# Designing a minibinder against PhoU

The target was the phosphate signaling complex protein PhoU from *Tsukamurella ocularis*.

Target sequence: MRSEFHQRLDDLAATLVAMCDVADEAIVAANIAFGDTDLAEAERAVELSGWLTRMQEQAEANVMSLLALQAPVGRDLRQAVTSIHLVGDLVRMGQLAQHIAKVVLRRYPNRTGGAARATLAQMGVLAHELTEATRETLVSHAPESADWIGARDNAMDALAANVFEVLMDGATGVSIPDAVDAVLLSRFYERYGDHAVAVARRIAFQATGRHSEPALNHPKFRAAPLWGSVVLRMTL

Starting binder: DREAYFARRSTRLLRAPLVFGIPLEEIEGYFARRAARGPEPELARRYLERVAREYPGLEGEVARRALEIARR

Predicted complex (target, then binder):
């Protein structure tokens, strides 16, 4: 009974990593769509967000079945409940990538963002980096990944402030439609980063049950990464 | 290595939706569009050809079908 429970927990952990991989590809597609004014990449981001919604339904059903059948307590209960929240954060990341893509679709074939485009591109690179770090945190539970995510989210906030400074500087001559889009895009990237940070923080809480201890030194975050062996078994 | 990076990401995205029951034709269409008109269509095509050649299961079937669709 408990070994079946732990197998189901391992399957759920693999589910979260898979959802993160789809979210990562969605933000990559959204970034290319914005950077290149690329219609096909915008449509790709929308499609991948739709996949995440369907994966969410399956993942939530699996968690509910686990809770109903196994009656977990303590750490195991925390892990199961936390997984529901992680699923939600990962889906939100995909939805935000979709929102970015829809701005591109609405303005196509016109470029948008005006003078803020360079800063917005940097926000996109950072969103992708945060997603990669989130994936590593999901695989390894390494505490240094969680700290890195927090520091990079602070960088996201600084970039968002720079977008605002560029738009409020009258010398830049940004049109109203471009300025509106730049603010929306900046907010979508900022919220994307917030959800990536939330995933990392929930993993730290799941492992310790406490918010106040530095996750860096907790021995439970030293799990071996498994994602590389999956790629090697595919042998390309 | 750009090709290895592409292959890792593509394998993750091939495996994930198969596990969650995303319809095969959607996955096939997704990869077909990558091979036909994505940012790196040659990398996508080479990746799919390798998977089609080396995997007899669902991954190979999806890759074969995606390549057929991309040629249309």
């Amino acid at each position: 009974m408990r070994s079946e429970f732990h197998q189901r927990l391992d399957d759920l952990a693999a589910t979260l990593v898979a959802m993160c991989d789809v979210a990562d590809e969605a933000i990559v597609a959204a970034n290319i769509a914005f950077g290149d004014t690329d219609l096909a990449e915008a449509e790709r981001a929308v499609e991948l967000s739709g996949w995440l919604t369907r994966m969410q339904e399956q993942a939530e059903a699996n968690v509910m079945s686990l809770l109903a059948l196994q009656a977990p307590v303590g750490r195991d209960l925390r892990q199961a409940v936390t997984s529901i929240h992680l699923v939600g954060d990962l889906v939100r990341m995909g939805q935000l990538a979709q929102h970015i893509a829809k701005v591109v679709l609405r303005r196509y074939p016109n470029r948008t963002g005006g003078a803020a485009r360079a800063t917005l591109a940097q926000m996109g690179v950072l969103a992708h980096e945060l997603t990669e770090a989130t994936r590593e945190t999901l695989v390894s539970h390494a505490p240094e990944s969680a700290d890195w995510i927090g520091a990079r989210d602070n960088a996201m906030d600084a970039l968002a402030a720079n977008v605002f400074e560029v738009l409020m500087d009258g010398a830049t001559g940004v049109s109203i439609p471009d300025a509106v889009d730049a603010v929306l895009l900046s907010r979508f990237y900022e919220r994307y980063g917030d959800h990536a940070v939330a995933v990392a923080r929930r993993i730290a809480f799941q492992a310790t049950g406490r918010h106040s201890e530095p996750a860096l030194n907790h021995p439970k975050f030293r799990a071996a990464p498994l994602w590389g062996s999956v790629v090697l078994r595919m042998t390309l | 290595d750009r090709e290895a990076y592409f292959a890792r990401r593509s394998t993750r995205l091939l495996r994930a939706p198969l596990v969650f029951g995303i319809p095969l034709e959607e996955i096939e269409g997704y990869f077909a569009r990558r091979a036909a008109r994505g940012p790196e269509p040659e990398l996508a095509r080479r990746y799919l050809e390798r998977v089609a050649r080396e995997y007899p299961g669902l991954e190979g079937e999806v890759a074969r079908r995606a390549l057929e669709i991309a040629r249309r």

All structures and binding outcomes described here were predicted by computation, and none was measured.

## Round 1: R9I and E26D

The binder's Arg9, in its first helix, formed salt bridges with the target's Asp24 and Glu25. Its Glu26, in the second helix, paired with the target's Arg54 while lying near the like-charged Glu47. With R9I and E26D, the design was less likely to bind, by the model. The binder shifted, Ile9 merely rested against Glu25, and Asp26 hardly reached the target. Lost charge pairing probably outweighed a new salt bridge from binder Arg37 to target Glu43, though neither mutation could be singled out.

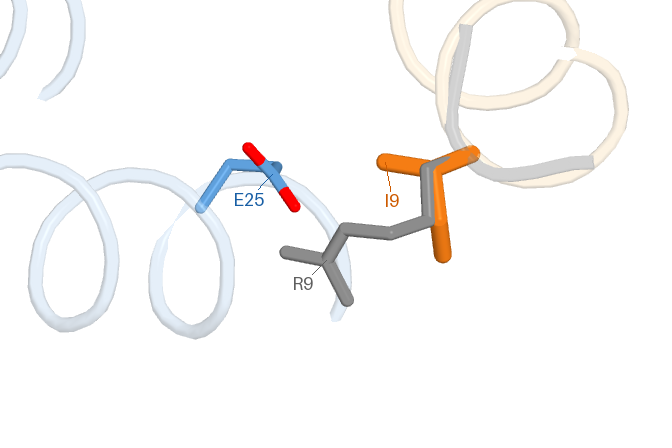
R9I beside target Glu25, with the old binder overlaid on the new pose, the old side chain gray, the new one orange and target residues blue. Throughout, dashed lines are the polar contacts of just the one model drawn; the text counts only contacts that most of the models share.

## Round 2: R9Y and Y55Q

R9Y replaced the same arginine facing the target's Asp24 and Glu25, while Y55Q changed a loop residue with no lasting target contact. The model rated this design far less likely to bind. Tyr9 hydrogen-bonded to the target's Asp24 and Glu132, and Gln55 stayed clear. A neutral hydroxyl may have been a poor substitute for a positive charge, although Y55Q could have contributed.

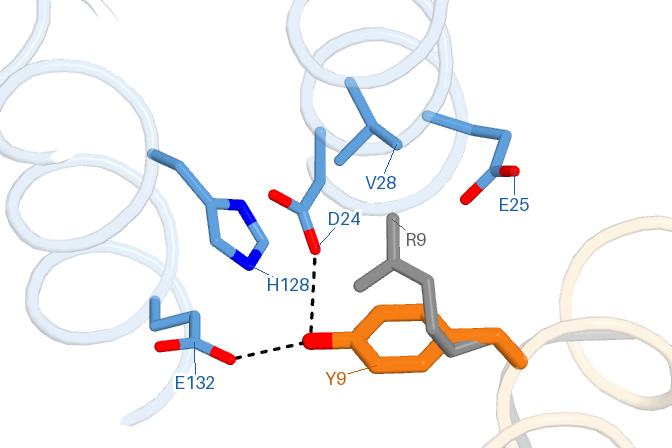
R9Y among target Asp24, Glu25, His128 and Glu132.

## Round 3: R12Y

In the first helix, Arg12 lay against the target's Asp21 and Arg135, close to the latter's positive charge. R12Y made binding far less likely in the model. Tyr12 settled against the target's Val17, Ala18 and Asp21, and the pose shifted, separating binder Ala16 from target Ala18. Accommodating the ring seemingly cost more than removing the repulsion saved.

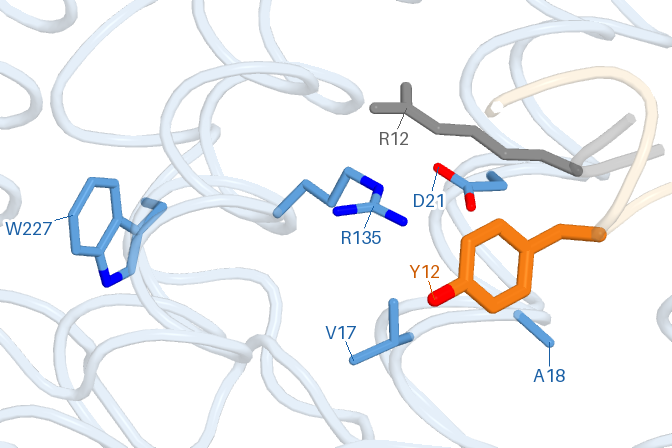
R12Y with target Val17, Ala18, Asp21 and Arg135.

## Round 4: R9V

On its own, R9V exchanged the arginine paired with the target's Asp24 and Glu25 for a small, branched side chain. The predicted likelihood of binding fell. Val9 retained only packing against Glu25, suggesting that this acidic patch needed a countercharge.

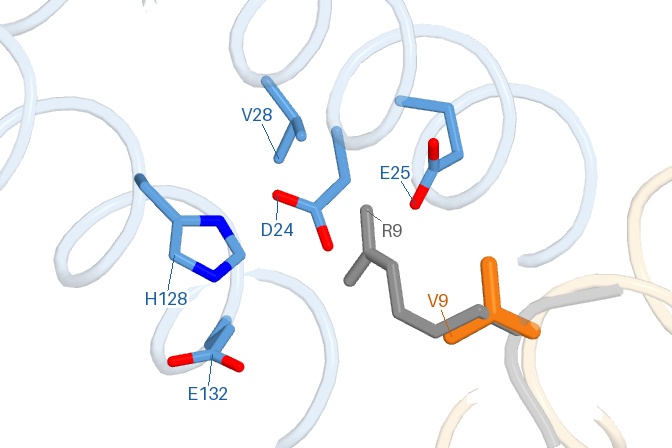
R9V near target Asp24 and Glu25.

## Round 5: R15Y and Y30A

Arg15, in the first helix, touched the target's Met234. Tyr30, in the second, hydrogen-bonded to the target's Arg44 and packed against it, Glu47, Leu48 and Trp51. Together, R15Y and Y30A left the design much less likely to bind, by the model. In a shifted pose, Tyr15 reached the target's Val230, Arg233 and Met234, but Ala30 touched only Trp51. Losing Tyr30's broad aromatic surface was the likelier cause, though neither mutation was tested alone.

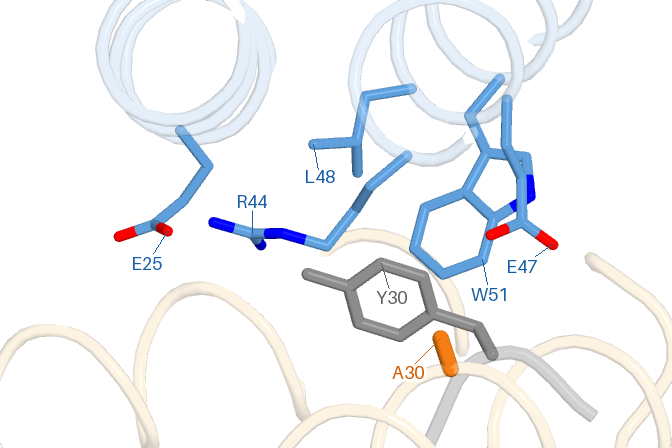
Y30A facing target Arg44, Glu47, Leu48 and Trp51.

## Round 6: V19M

Val19, late in the first helix, had no consistent contact with the target. By the model, V19M made the design more likely to bind, and it became the baseline. The methionine reached the target's Ala18 and Met234. Its longer, flexible side chain apparently covered nonpolar surface that valine could not reach.

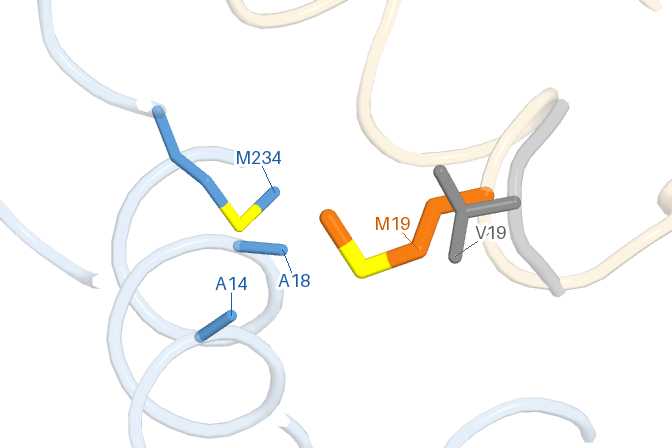
V19M with target Ala14, Ala18 and Met234.

## Round 7: R33F

Arg33, in the second helix, formed a salt bridge with the target's Glu47. After R33F, predicted binding was far less likely than for the baseline. Phe33 lay against the target's Ala40, Glu41 and Arg44, and contacts along the binder's first helix rearranged. Aromatic packing on this largely charged surface probably could not replace the ion pair.

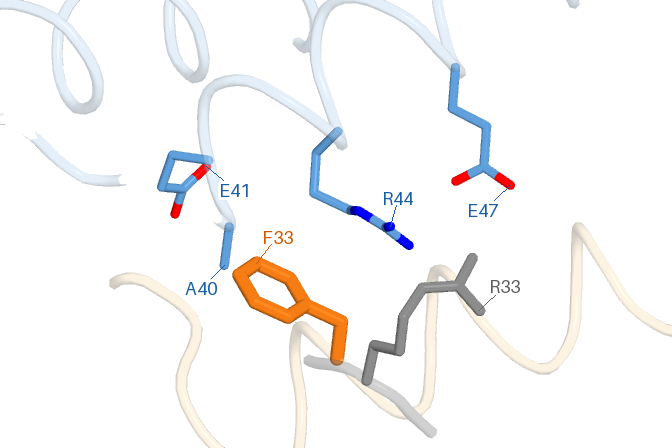
R33F among target Ala40, Glu41, Arg44 and Glu47.

## Round 8: P39S

Pro39, in a binder loop, rested on the target's Glu41. P39S left the modelled likelihood of binding about the same and was not kept. Ser39 maintained the contact and added hydrogen bonds to Glu41, including one through the backbone. These may have done little more than replace bonds to water.

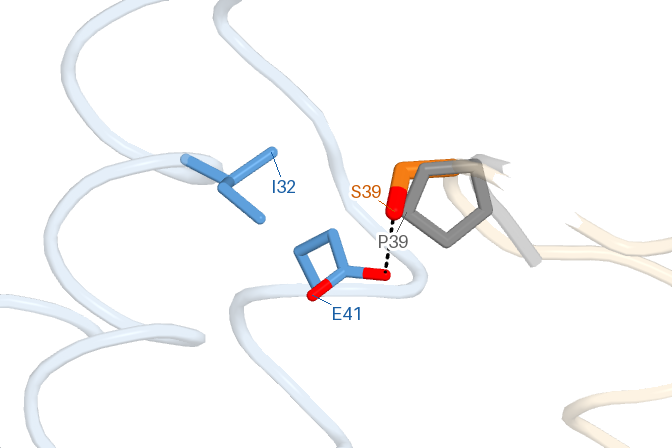
P39S beside target Ile32 and Glu41.

## Round 9: R9N

R9N put a short, neutral, polar residue in place of the arginine paired with the target's Asp24 and Glu25. The model judged the result far less likely to bind. Asn9 only grazed these acids, and binder Glu26 lost a hydrogen bond to target Trp51. Polarity without arginine's reach and charge appeared insufficient.

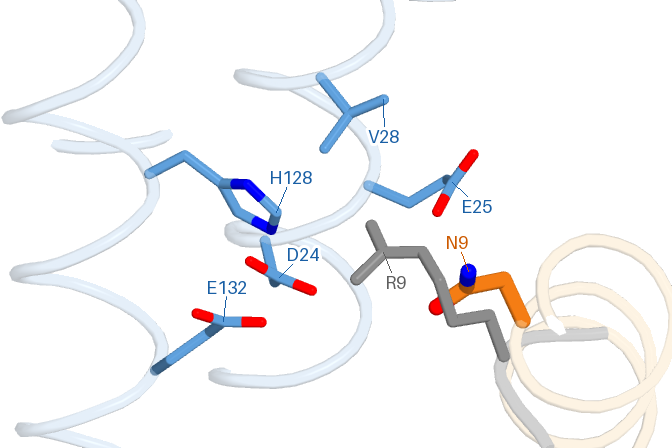
R9N near target Asp24 and Glu25.

## Round 10: R34L and Y55E

In the baseline's second helix, Arg34 paired with the target's Glu25 but also pressed against the like-charged Arg44. The binder's Tyr55 remained away from the interface. With R34L and Y55E, the design was more likely to bind, by the model, and both mutations joined V19M in the baseline. Leu34 kept the packing on Arg44, binder Arg9 gained a hydrogen bond to target His128, and Glu55 made no steady contact. Relief of repulsion plausibly outweighed the lost salt bridge, but the gain could not be assigned to either mutation.

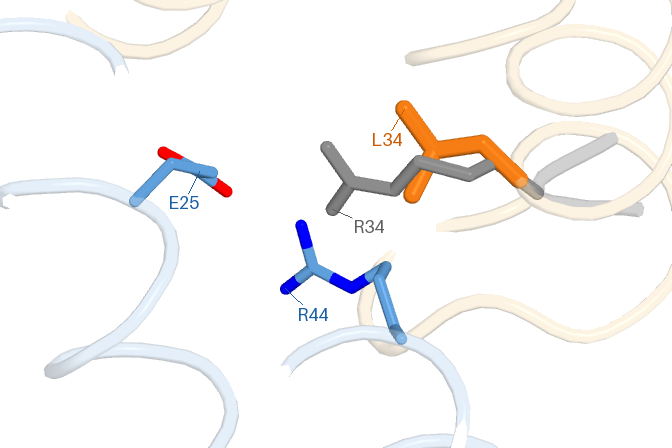
R34L with target Glu25 and Arg44.

## Round 11: S10N

Ser10, in the first helix, made no persistent target contact. With S10N, the design was predicted to be about as likely to bind as the baseline, which stayed in place. Asn10 did not engage the target either, consistent with a position contributing little to recognition.

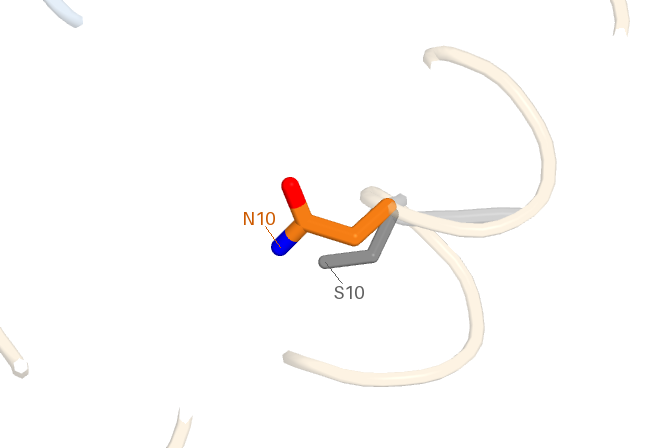
S10N, with no target residue close enough to draw.

## Round 12: S10N and R72Q

S10N was next combined with R72Q at the binder's C-terminus, where the arginine likewise had no steady target contact. The model saw essentially no change in the likelihood of binding, and neither mutation was retained. Both new side chains stayed off the target, which probably explained the indifference.

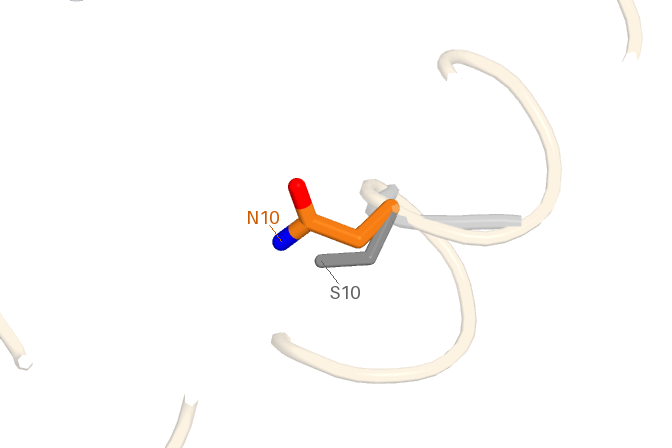
S10N in the double mutant, with no target residue near enough to show.

## Round 13: I27N

Ile27, in the second helix, only brushed the target's Trp51 in the baseline. I27N made the design far less likely to bind in the model. Asn27 brushed Trp51 too, so the contacts did not explain the drop. Isoleucine may have supported the binder's own fold, since asparagine is polar and less suited to helices.

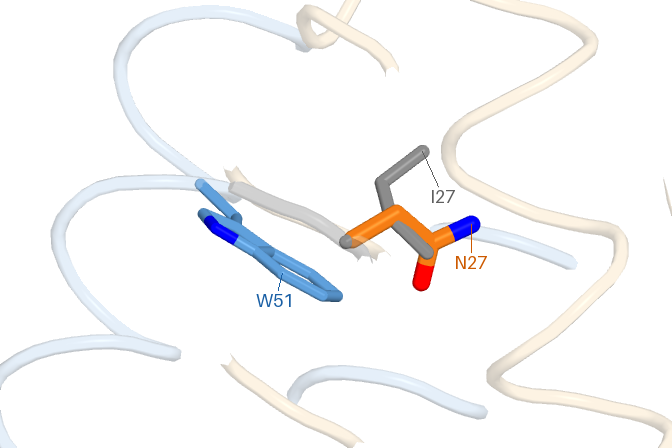
I27N beside target Trp51.

## Round 14: Y5F

Near the start of the first helix, Tyr5 hydrogen-bonded to the target's Glu132. Y5F removed only its hydroxyl. Binding became much less likely, by the model. Phe5 had no steady target contact, and binder Arg9 lost its hydrogen bond to target His128. The hydroxyl apparently helped anchor this end of the helix.

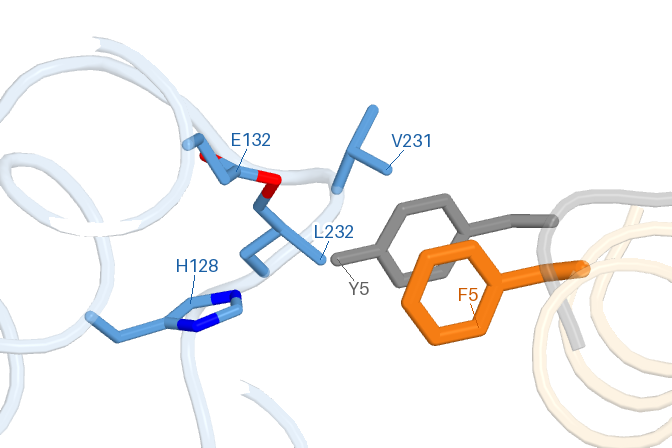
Y5F near target His128 and Glu132.

## Round 15: E26D and L34E

The binder's Glu26 hydrogen-bonded to the target's Trp51 and paired with Arg54, while its Leu34 rested on the target's Arg44. E26D with L34E was less likely to bind, according to the model. The shorter Asp26 kept the salt bridge but lost the hydrogen bond. Glu34 paired with Arg44 but also approached the target's acidic Glu41. Either shortened reach or new repulsion could have been responsible.

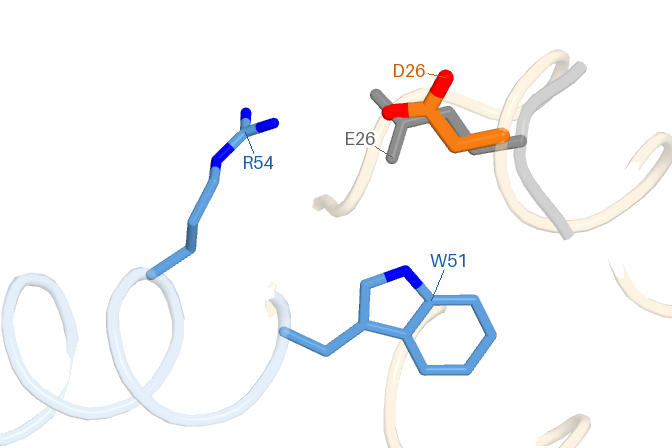
E26D with target Trp51 and Arg54.

## Round 16: R9F and P23W

The binder's Arg9 engaged the target's Asp24, Glu25 and His128, whereas its Pro23, in the loop after the first helix, just skimmed the target's Arg54. R9F and P23W together lowered the predicted likelihood of binding. The binder adopted a different pose, with Phe9 against the target's Met168, Ile176, Ala179 and Val183, and Trp23 against Arg92 and Gln95. Losing the charged anchor while adding aromatic surface may have drawn it elsewhere.

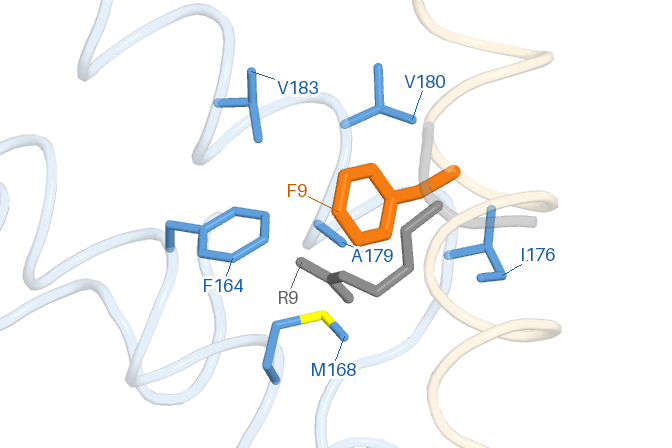
R9F near target Met168, Ile176, Ala179 and Val183, with the old binder overlaid on the new pose.

## Round 17: F20Y

Phe20, at the end of the first helix, packed against the target's Thr15, Met19, Met55 and Gln58. The model found F20Y less likely to bind. Tyr20 hydrogen-bonded to the side chain and backbone of Thr15 but left Met19 and Gln58, and the binder's own Met19 lost contact with target Ala18. Satisfying the hydroxyl seemed to pull the ring from its nonpolar seat.

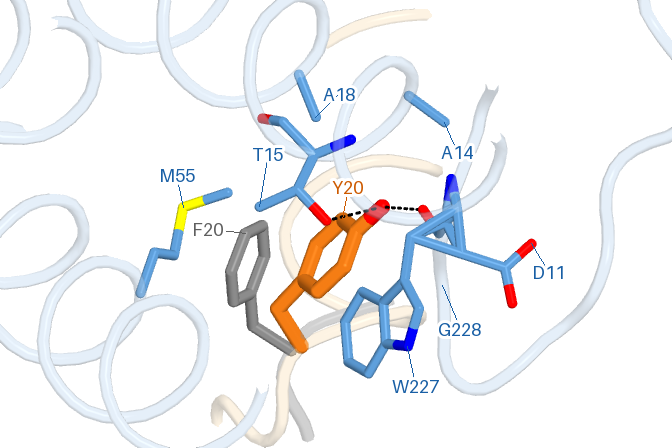
F20Y among target Thr15, Ala18 and Met55.

## What PhoU wants from a binder

The best design came from round 10 and carried V19M, R34L and Y55E. By the model, it was far more likely to bind than the starting design, and its interface was predicted with confidence.

Final binder: DREAYFARRSTRLLRAPLMFGIPLEEIEGYFARLAARGPEPELARRYLERVAREEPGLEGEVARRALEIARR

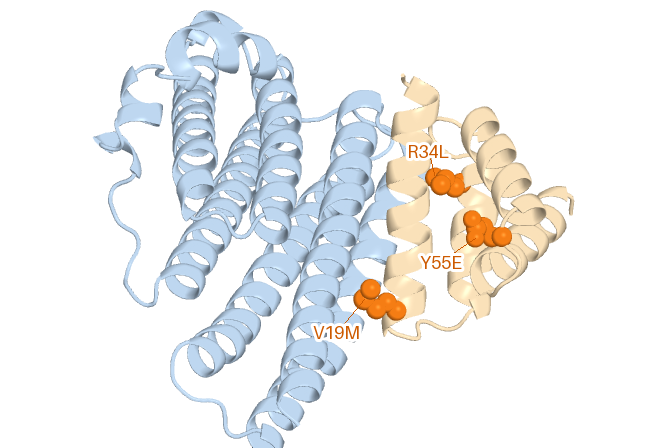
The final complex, with the target pale blue, the binder pale orange and side chains that differ from the start shown as orange spheres.

The predictions favored long, positive side chains facing the target's acids: binder Arg9 at Asp24 and Glu25, and binder Arg33 at Glu47. They also favored a hydroxyl on binder Tyr5 for target Glu132, and arginine over tyrosine at binder position 12. With less certainty, because these positions changed only in double mutants, they favored binder Glu26 reaching target Trp51 and Arg54, and binder Tyr30 spanning target Arg44, Leu48 and Trp51.

Nonpolar side chains were preferred at other binder positions: methionine at 19 against target Ala18, phenylalanine at 20 against the target's Met19 and Met55, isoleucine at 27 and, tentatively, leucine at 34 against target Arg44. The substitutions tried at 10, 39 and 72 made little difference. The predictions argued against trading salt bridges for aromatic packing, shortening side chains that reached their partners, and adding hydrogen bonds at the expense of nonpolar fit.